Target: YokE-like PH domain-containing protein from Bacillaceae

Target sequence: MKAIYSQPYLIVNREIINNEQIYLQSEKYIFLFVDQIITSKDKFNIEEVLDLSYKLLSTNYCLLYLHTNQGIFTYKVESPPDKFIEEFVKLKRTY

Starting binder sequence: GDRIPMSFDEFLREYKRVAKKKRLSAEEVIRFYRAHKRNNPLLPGESREVSDAEIARIRAVIAEQ

Backbone model:
């Protein structure tokens, strides 16, 4: 089964390199399937996800909110995730 | 980690809107908030346990809709 859409998000990991603490950003993905949303750490049945929204904090920094019956899961994204939300809304309309 | 912590005030603000849109009861939102505290990173000093004050606040805000 192929993902309908994949939304990149950023994680920040603290590493110790050459006895110095540095912060590394890496890219992970939130995948939208017909029946699920899958992240690197979590899997949600689509019916568990009540809504998606975002908050723009700065030019390159948004918070994406997954509103679920298991809480609100918040992810750092670089730009408004309009397409991801659009595909989710379409899917909820037909599901 | 992968996820960003959220304050109770921010949770309630977001879920006030979602609960109105999806017609959720206060008891449903309380259940979701308990799960939220179990599943997500917390702010420094925050307890994993949901307090009676938080429950009362959810009821007051959600039931007024």
């Amino acid at each position: 089964m192929k993902a309908i859409y994949s939304q990149p998000y950023l994680i920040v990991n603290r590493e110790i390199i050459n006895n110095e603490q540095i912060y590394l950003q890496s890219e992970k993905y939130i995948f939208l399937f017909v029946d699920q949303i899958i992240t690197s750490k979590d899997k949600f049945n689509i019916e568990e996800v009540l809504d998606l929204s975002y908050k723009l904090l700065s030019t390159n920094y948004c918070l994406l909110y997954l509103h679920t019956n298991q809480g609100i899961f918040t992810y750092k994204v670089e730009s408004p995730p309009d397409k991801f939300i659009e595909e989710f809304v379409k899917l909820k309309r037909t599901y | 980690g992968d996820r960003i912590p959220m304050s109770f005030d921010e949770f309630l603000r977001e879920y006030k809107r979602v609960a109105k849109k999806k017609r959720l009861s206060a008891e449903e939102v309380i259940r979701f908030y308990r799960a939220h505290k179990r599943n997500n990173p917390l702010l420094p000093g925050e307890s994993r346990e949901v307090s009676d004050a938080e429950i009362a606040r959810i009821r007051a805000v959600i039931a007024e809709q």

Everything said here about structure and binding was computed, not measured.

## Mutant 1: Y15K/H36S

With substitutions Y15K and H36S, predicted binding was reduced relative to the starting design, which stayed the incumbent. Binder Y15, in helix 1, had rested against target L50, H67 and I72 and hydrogen-bonded to the backbone of T68; K15 touched only I72. Binder H36, in helix 2, had met G71 and I72, its side chain bonding to the backbone of I72 and its own backbone to that of Q70. S36 kept the I72 bond and the G71 contact but lost the rest. A likely reason is that charged lysine was a poor substitute for an aromatic ring beside L50 and I72, although the two changes were not separated.

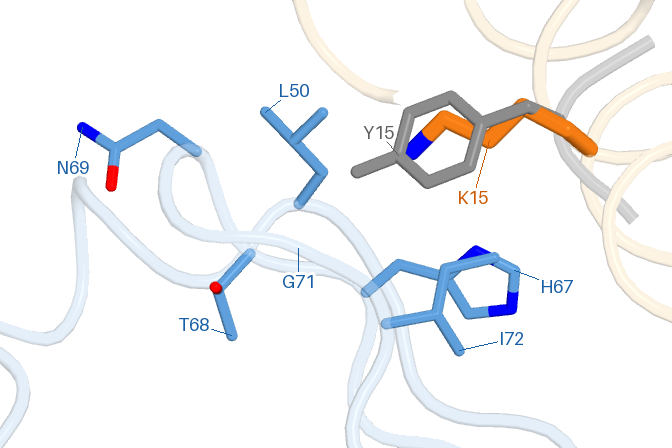
Close-up of Y15K with target residues L50, H67, T68, N69, G71 and I72; the old side chain is gray, the new one orange and the target's residues blue. Throughout, dashed lines are the polar contacts of just the one model drawn; only those that persist from model to model count as bonds in the text.

## Mutant 2: E10D/K22Y

The pair E10D and K22Y was predicted to be neutral, and the incumbent was kept. Both positions lie in helix 1 of the binder. E10 had hydrogen-bonded to target Y65, whereas the shorter D10 made only slight contact with K55. K22 had grazed L50; Y22 settled against L50 and D51 and hydrogen-bonded to D51 and to the backbone of L50. Elsewhere, binder E14 and N39 gained hydrogen bonds to H67 and Q70, while I4 lost K76 and V18 lost L50. The new contacts of tyrosine may have been offset by these losses.

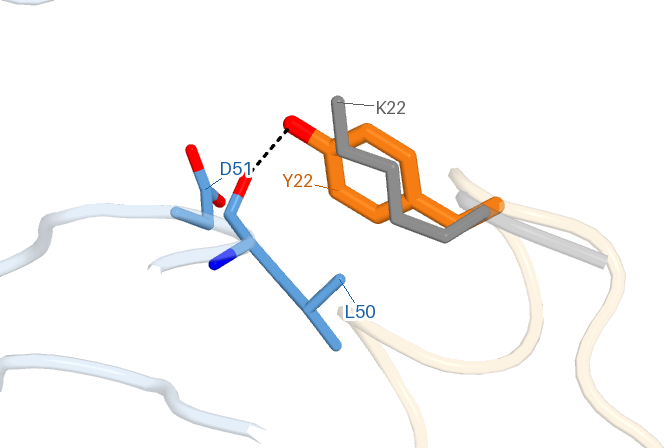
Close-up of K22Y beside target residues L50 and D51.

## Mutant 3: D2E/Y15F

Combining D2E with Y15F improved predicted binding, and this mutant became the new incumbent. In the binder's N-terminal loop, D2 had hydrogen-bonded to target Y9 and S40 and touched Y9, I11 and K41. E2 kept the negative charge, the Y9 bond and the contacts with I11 and K41, but not the bond to S40. In helix 1, F15 stayed against L50 and I72 while giving up H67 and the hydrogen bond to the backbone of T68. The listed contacts became fewer, so they do not explain the gain, and neither substitution can be credited alone.

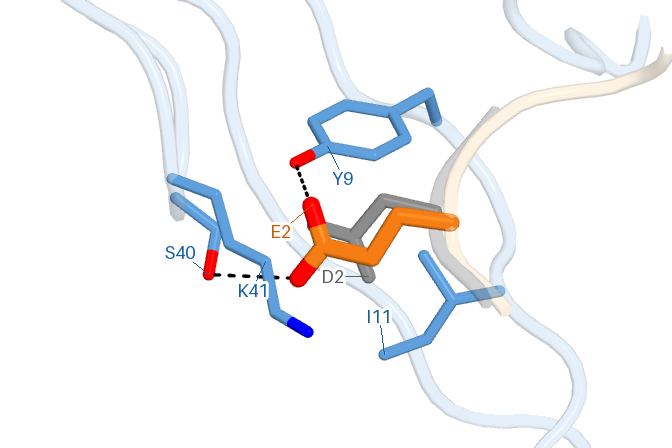
Close-up of D2E near target residues Y9, I11, S40 and K41.

## Mutant 4: F11I/F15Q/H36F

For the triple substitution F11I, F15Q and H36F, predicted binding was reduced, and the incumbent remained. In helix 1 of the binder, I11 still touched target I72, as F11 had. Q15 only grazed I72 and lost L50. In helix 2, F36 kept I72 but lost G71 and both hydrogen bonds that H36 had made, to Q70 and to the backbone of I72. The result is consistent with polar glutamine suiting the L50 and I72 surface poorly, and with phenylalanine being unable to replace histidine's side-chain hydrogen bond.

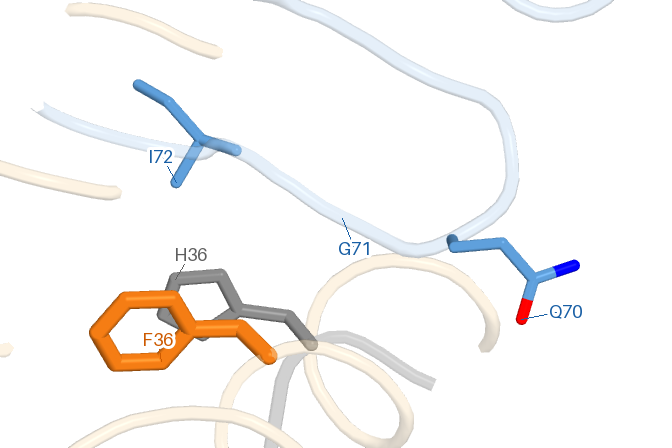
Close-up of H36F with target residues Q70, G71 and I72.

## Mutant 5: E14D/F15I

The neighboring helix 1 substitutions E14D and F15I were predicted to be strongly deleterious, so the incumbent was retained. Binder E14 had reached target Y65 and H67; D14 kept only H67. F15 had rested against L50 and I72, and I15 made slight contact with I72 alone. Binder I4 also lost K76, and E10 lost its hydrogen bond to Y65. Both new side chains were smaller, which probably left less of the target covered, but the two effects cannot be told apart.

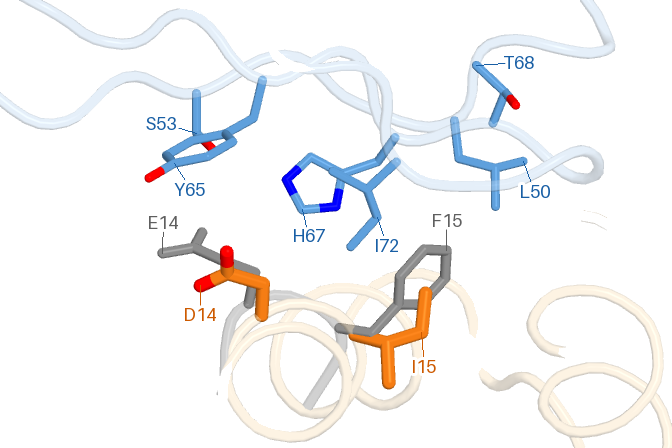
Close-up of E14D and F15I with target residues L50, S53, Y65, H67, T68 and I72.

## Mutant 6: E14P/F15V/K22N

Predicted binding was unchanged by E14P, F15V and K22N together, and the incumbent was not replaced. All three sit in helix 1 of the binder. P14 kept target H67 but lost Y65, V15 had no lasting contact with the target, and N22 moved against L50, which K22 had only grazed. Binder R17 gained a salt bridge with D51, and the backbones of G1 and E2 gained hydrogen bonds to N13 and K41. Binder E2 lost its contacts with I11 and K41, and I4 lost K76. The new polar contacts may have compensated for the lost hydrophobic ones.

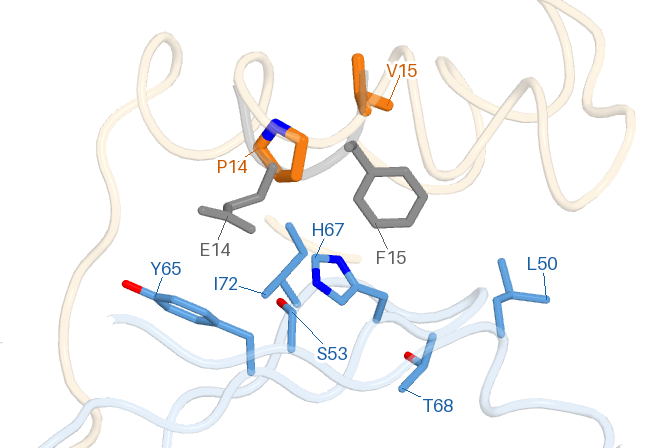
Close-up of E14P and F15V with target residues L50, S53, Y65, H67, T68 and I72.

## Mutant 7: R3H/F15M

R3H and F15M, introduced together, were predicted to be neutral, leaving the incumbent as it was. In the binder's N-terminal loop, R3 had formed a salt bridge with target D42 and touched F73; H3 hydrogen-bonded to D42 and kept F73. In helix 1, M15 held I72 but not L50. Binder I4 gained Y75, while H36 lost its backbone bond to Q70. A plausible reading is that each replacement preserved the main character of its site: a polar partner for D42 and a hydrophobic side chain against I72.

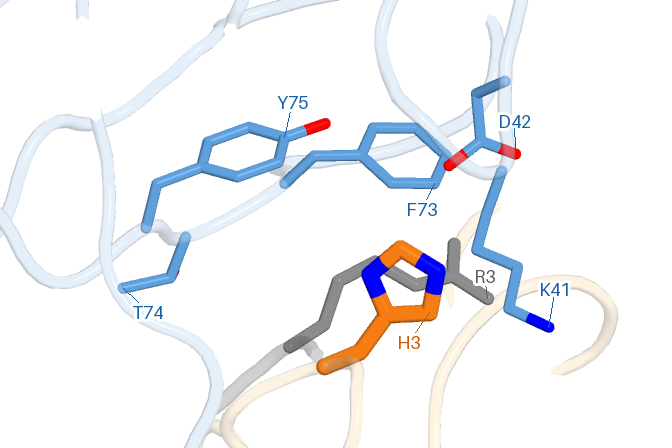
Close-up of R3H with target residues K41, D42, F73, T74 and Y75.

## Mutant 8: K21I/H36Y

With K21I and H36Y, predicted binding was greatly reduced, and the incumbent stood. Binder K21, in helix 1, had formed a salt bridge with target D51. H36, in helix 2, had bonded to Q70 and to the backbone of I72 while touching G71 and I72. The mutant's placement on the target could not be modelled with confidence, so its new contacts cannot be described. Isoleucine carries no charge to pair with D51, which may have contributed.

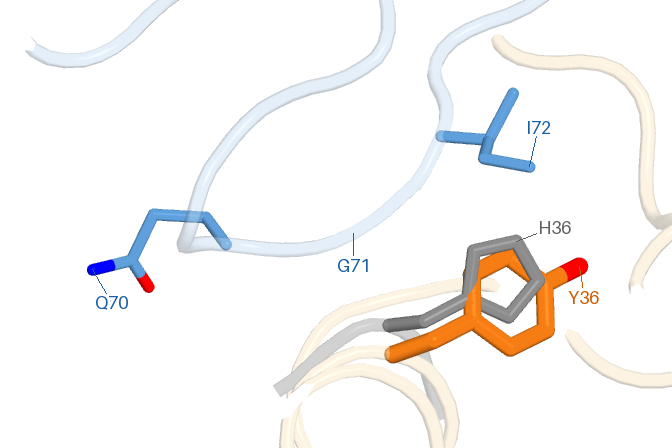
Close-up of H36Y with target residues Q70, G71 and I72.

## Mutant 9: E2A/M6Y/F32Y

The set E2A, M6Y and F32Y was predicted to be strongly deleterious and was not carried forward. In the binder's N-terminal loop, E2 had hydrogen-bonded to target Y9 and touched I11 and K41; A2 held none of these. Y6 still met Y65 and I72, as M6 had, and Y32 in helix 2 still met L50 and N69, as F32 had. Binder R17 gained a salt bridge with D51, R13 was no longer close to the like-charged K55, I4 lost T74, and E10 lost its hydrogen bond to Y65. The bare alanine probably contributed, since it can replace neither the charge nor the hydrogen bond of glutamate.

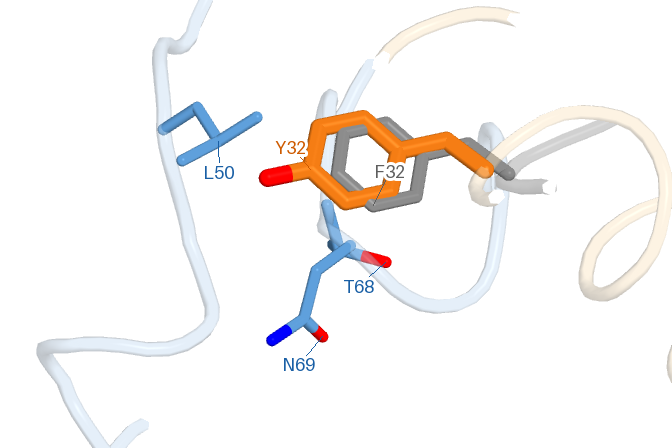
Close-up of F32Y with target residues L50, T68 and N69.

## Mutant 10: V18N/F32H

V18N together with F32H greatly reduced predicted binding, and the incumbent was kept. Binder V18, in helix 1, had rested against target L50, D51 and H67; N18 retained only H67. In helix 2, H32 kept N69 and gained a hydrogen bond to the backbone of T68, but lost L50. Binder E2 gained a hydrogen bond to T39 and contact with Y75, yet also came close to the like-charged D42, while E14 lost H67. Both substitutions put a more polar side chain near L50, a likely cost on a hydrophobic patch.

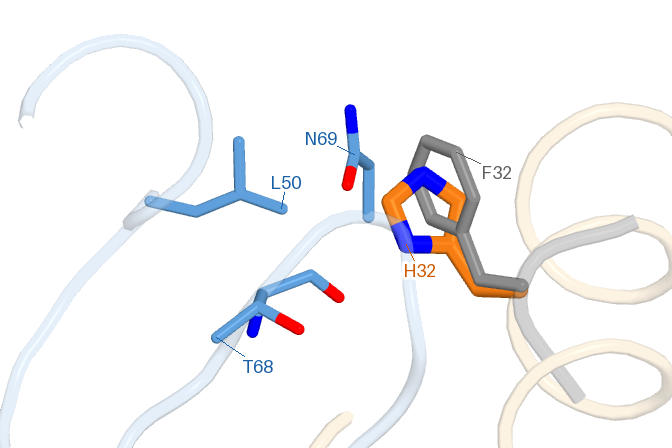
Close-up of F32H with target residues L50, T68 and N69.

## Mutant 11: M6Q/F32W

When M6Q and F32W were combined, predicted binding was greatly reduced, and the incumbent did not change. Binder M6 had sat against target Y65 and I72 from the N-terminal loop, and F32 against L50 and N69 from helix 2. The model gave no dependable placement for this mutant, so its contacts offer no explanation. Polar glutamine may have been a poor match for the surface M6 had covered, but the contribution of W32 remains unknown.

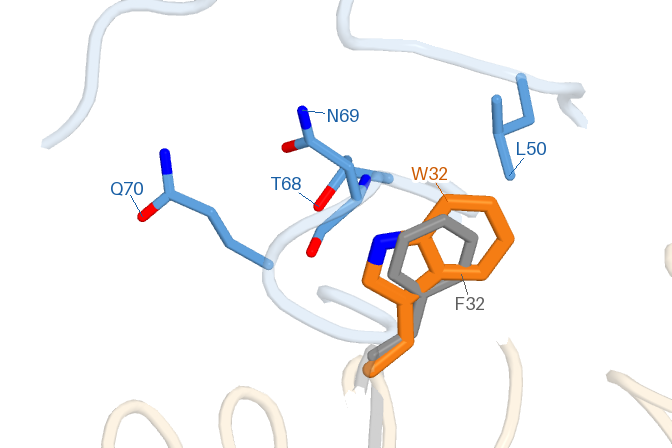
Close-up of F32W with target residues L50, T68, N69 and Q70.

## Mutant 12: D52E/E64A

D52E and E64A were predicted to be beneficial as a pair, and the mutant became the incumbent. Both positions are in helix 3 of the binder, and neither had lasting contact with the target before or after the change. Elsewhere, binder E14 lost target H67 and F15 lost L50. The contacts therefore do not explain the improvement, nor do they show which substitution mattered.

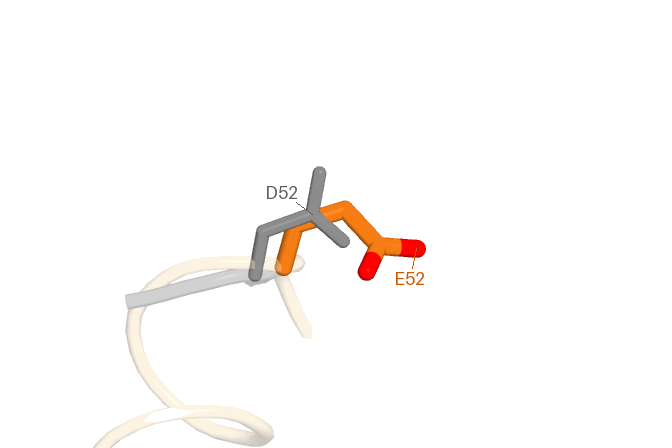
Close-up of D52E, with no target residue close enough to be drawn.

## Mutant 13: K21R/H36R

Substitutions K21R and H36R were predicted to be strongly deleterious, and the incumbent was retained. Binder R21, in helix 1, preserved the salt bridge with target D51. In helix 2, however, R36 only grazed G71 and I72 and lost the hydrogen bonds that H36 had made to Q70 and to the backbone of I72. Binder E2 also lost its bonds to Y9 and S40 and its contact with K41, while K22 gained D51 and F32 gained T68. With the charge pair at position 21 intact, the losses around position 36 and in the loop are the likelier cause.

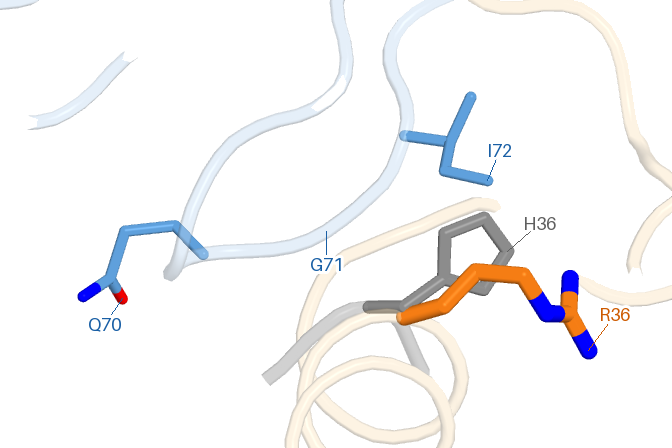
Close-up of H36R with target residues Q70, G71 and I72.

## Mutant 14: E2M/F32S/R38N

The combination of E2M, F32S and R38N improved predicted binding, and this mutant was carried forward as the incumbent. In the binder's N-terminal loop, E2 had hydrogen-bonded to target Y9 and S40 and touched I11 and K41. M2 instead lay against V12 and Y23, with a backbone-to-backbone hydrogen bond to V12, and the backbone of neighboring G1 bonded to N13. In helix 2, S32 gave up L50 but kept N69 and gained a hydrogen bond to its backbone. Position 38 had no lasting contact in either version. Hydrophobic methionine suits V12 and Y23, which may have helped, but the three effects were not isolated.

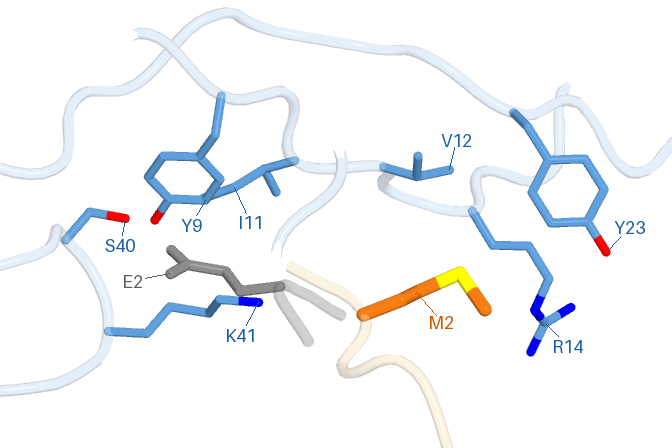
Close-up of E2M with target residues Y9, I11, V12, R14, Y23, S40 and K41.

## Mutant 15: I4V/F11G

I4V with F11G greatly reduced predicted binding, so the incumbent remained. In the binder's N-terminal loop, V4 touched target L63 instead of T74. In helix 1, G11 only grazed I72, where F11 had been firmly placed. Binder M2 lost V12 and Y23 altogether, while G1 gained a backbone hydrogen bond to K41 and R3 gained F73 and Y75. Glycine has no side chain to cover I72, a probable part of the loss.

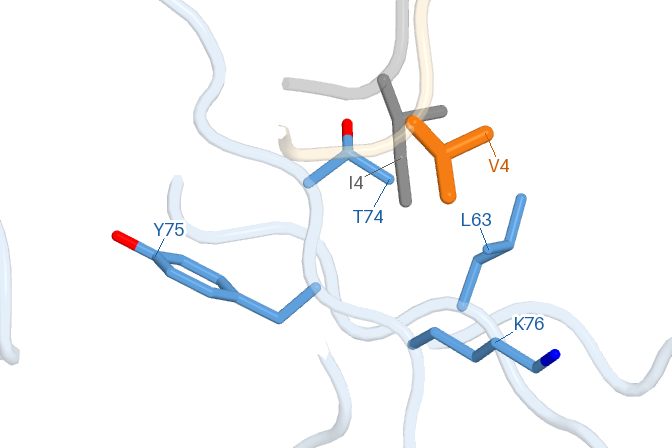
Close-up of I4V with target residues L63, T74, Y75 and K76.

## Mutant 16: R3K/E14D

The substitutions R3K and E14D were predicted to be strongly deleterious together, and the incumbent was kept. Binder R3 had formed a salt bridge with target D42 despite lying close to the like-charged K41. K3 lost D42 and made only slight contact with K41. In helix 1, D14 lost Y65 and merely grazed H67 and I72, while F15 gained T68. Losing the charge pair with D42 probably hurt, though the shorter acid at position 14 may have added to the effect.

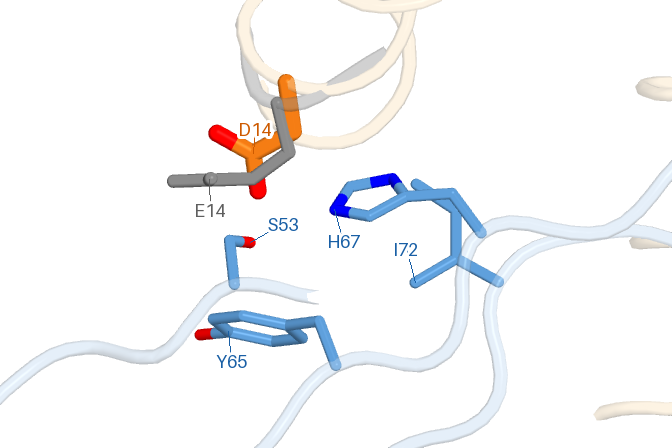
Close-up of E14D with target residues S53, Y65, H67 and I72.

## Mutant 17: A35V/N39F

Pairing A35V with N39F greatly reduced predicted binding, and the incumbent was unchanged. Both positions are in helix 2 of the binder. V35 still touched target Q70, as A35 had. F39 lost both the hydrogen bond to the backbone of Q70 and the contact with F73. Nearby, binder S32 lost its contact with N69, H36 its backbone bond to Q70, and N40 its hydrogen bond to the backbone of I72, while the backbone of G1 gained a bond to K41. Phenylalanine's side chain cannot hydrogen-bond as asparagine's can, which fits the loss at position 39.

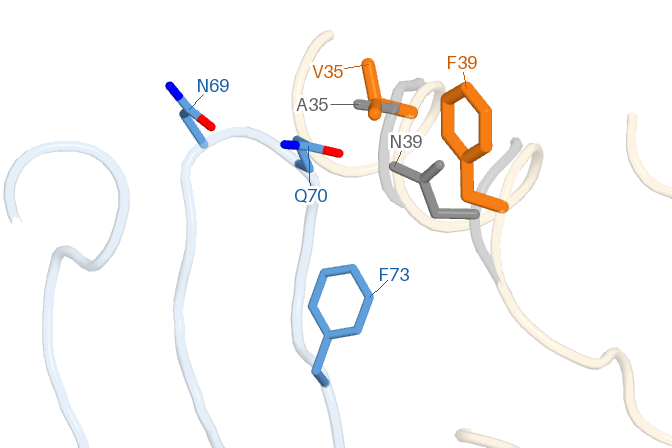
Close-up of A35V and N39F with target residues N69, Q70 and F73.

## Mutant 18: V18H/L24F

Joining V18H and L24F was predicted to be strongly deleterious, and the incumbent was not displaced. Binder V18, in helix 1, had rested against target L50, D51 and H67, while L24, in the following loop, had grazed L50. No reliable placement emerged for the mutant, so the contacts cannot account for the result. One possibility is that histidine, being more polar than valine, was less suited to L50.

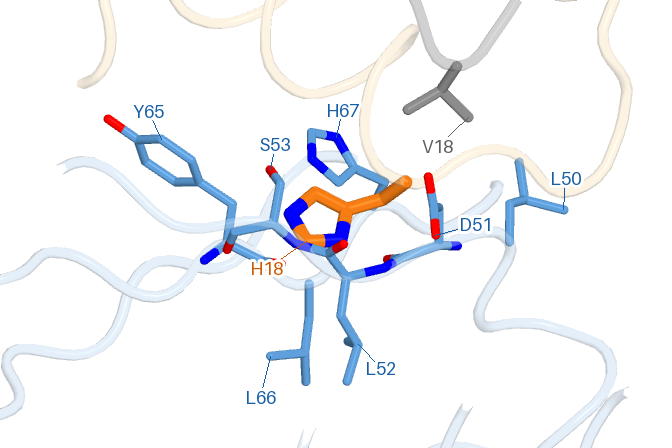
Close-up of V18H, laid onto the earlier design's pose, with target residues L50, D51, L52, S53, Y65, L66 and H67.

## Final design

The best design overall was mutant 14, which carries D2M, Y15F, F32S, R38N, D52E and E64A relative to the start. Its predicted binding was greatly improved over the starting design, and its interface was modelled with confidence.

Final binder sequence: GMRIPMSFDEFLREFKRVAKKKRLSAEEVIRSYRAHKNNNPLLPGESREVSEAEIARIRAVIAAQ

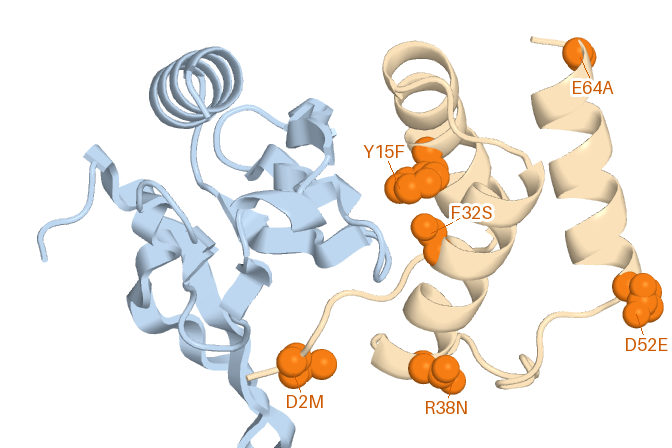
The whole final complex, with the target pale blue, the binder pale orange and the side chains that differ from the start shown as orange spheres.

## What this target wants from a binder

The predictions favor a hydrophobic face on helix 1. Binder F11 and F15 cover target I72, M6 in the loop covers Y65 and I72, and V18 covers L50 and H67. Position 15 did poorly with lysine or glutamine, but methionine and even valine appeared in neutral combinations, so an aromatic ring there is not strictly required. Polar replacements at positions 6 and 18 and glycine at 11 appeared only in mutants with large predicted losses, each alongside another change.

Around this face, the predictions favor charge pairs: R3 with target D42, and K21 with D51. Histidine at position 3 was tolerated, while lysine lost the contact with D42. At position 21, arginine kept its salt bridge in a mutant that still fared badly, so that pair alone is not enough. E14 is best left as it is: aspartate appeared in two strongly deleterious mutants, although proline appeared in a neutral one.

On helix 2, the predictions favor side chains that hydrogen-bond to the target's loop and the strand beside it. H36 and N39 reach the backbones of I72 and Q70; every replacement tried at 36, and the one tried at 39, came with reduced predicted binding. At position 32, small, polar serine was part of a beneficial combination, while tyrosine, histidine and tryptophan were not.

At position 2, methionine against target V12 and Y23 belongs to the best design, glutamate served earlier, and alanine is best avoided. Changes away from the interface, in helix 3, also accompanied a gain that the contacts leave unexplained. Because nearly every result came from combined substitutions, these preferences remain tentative.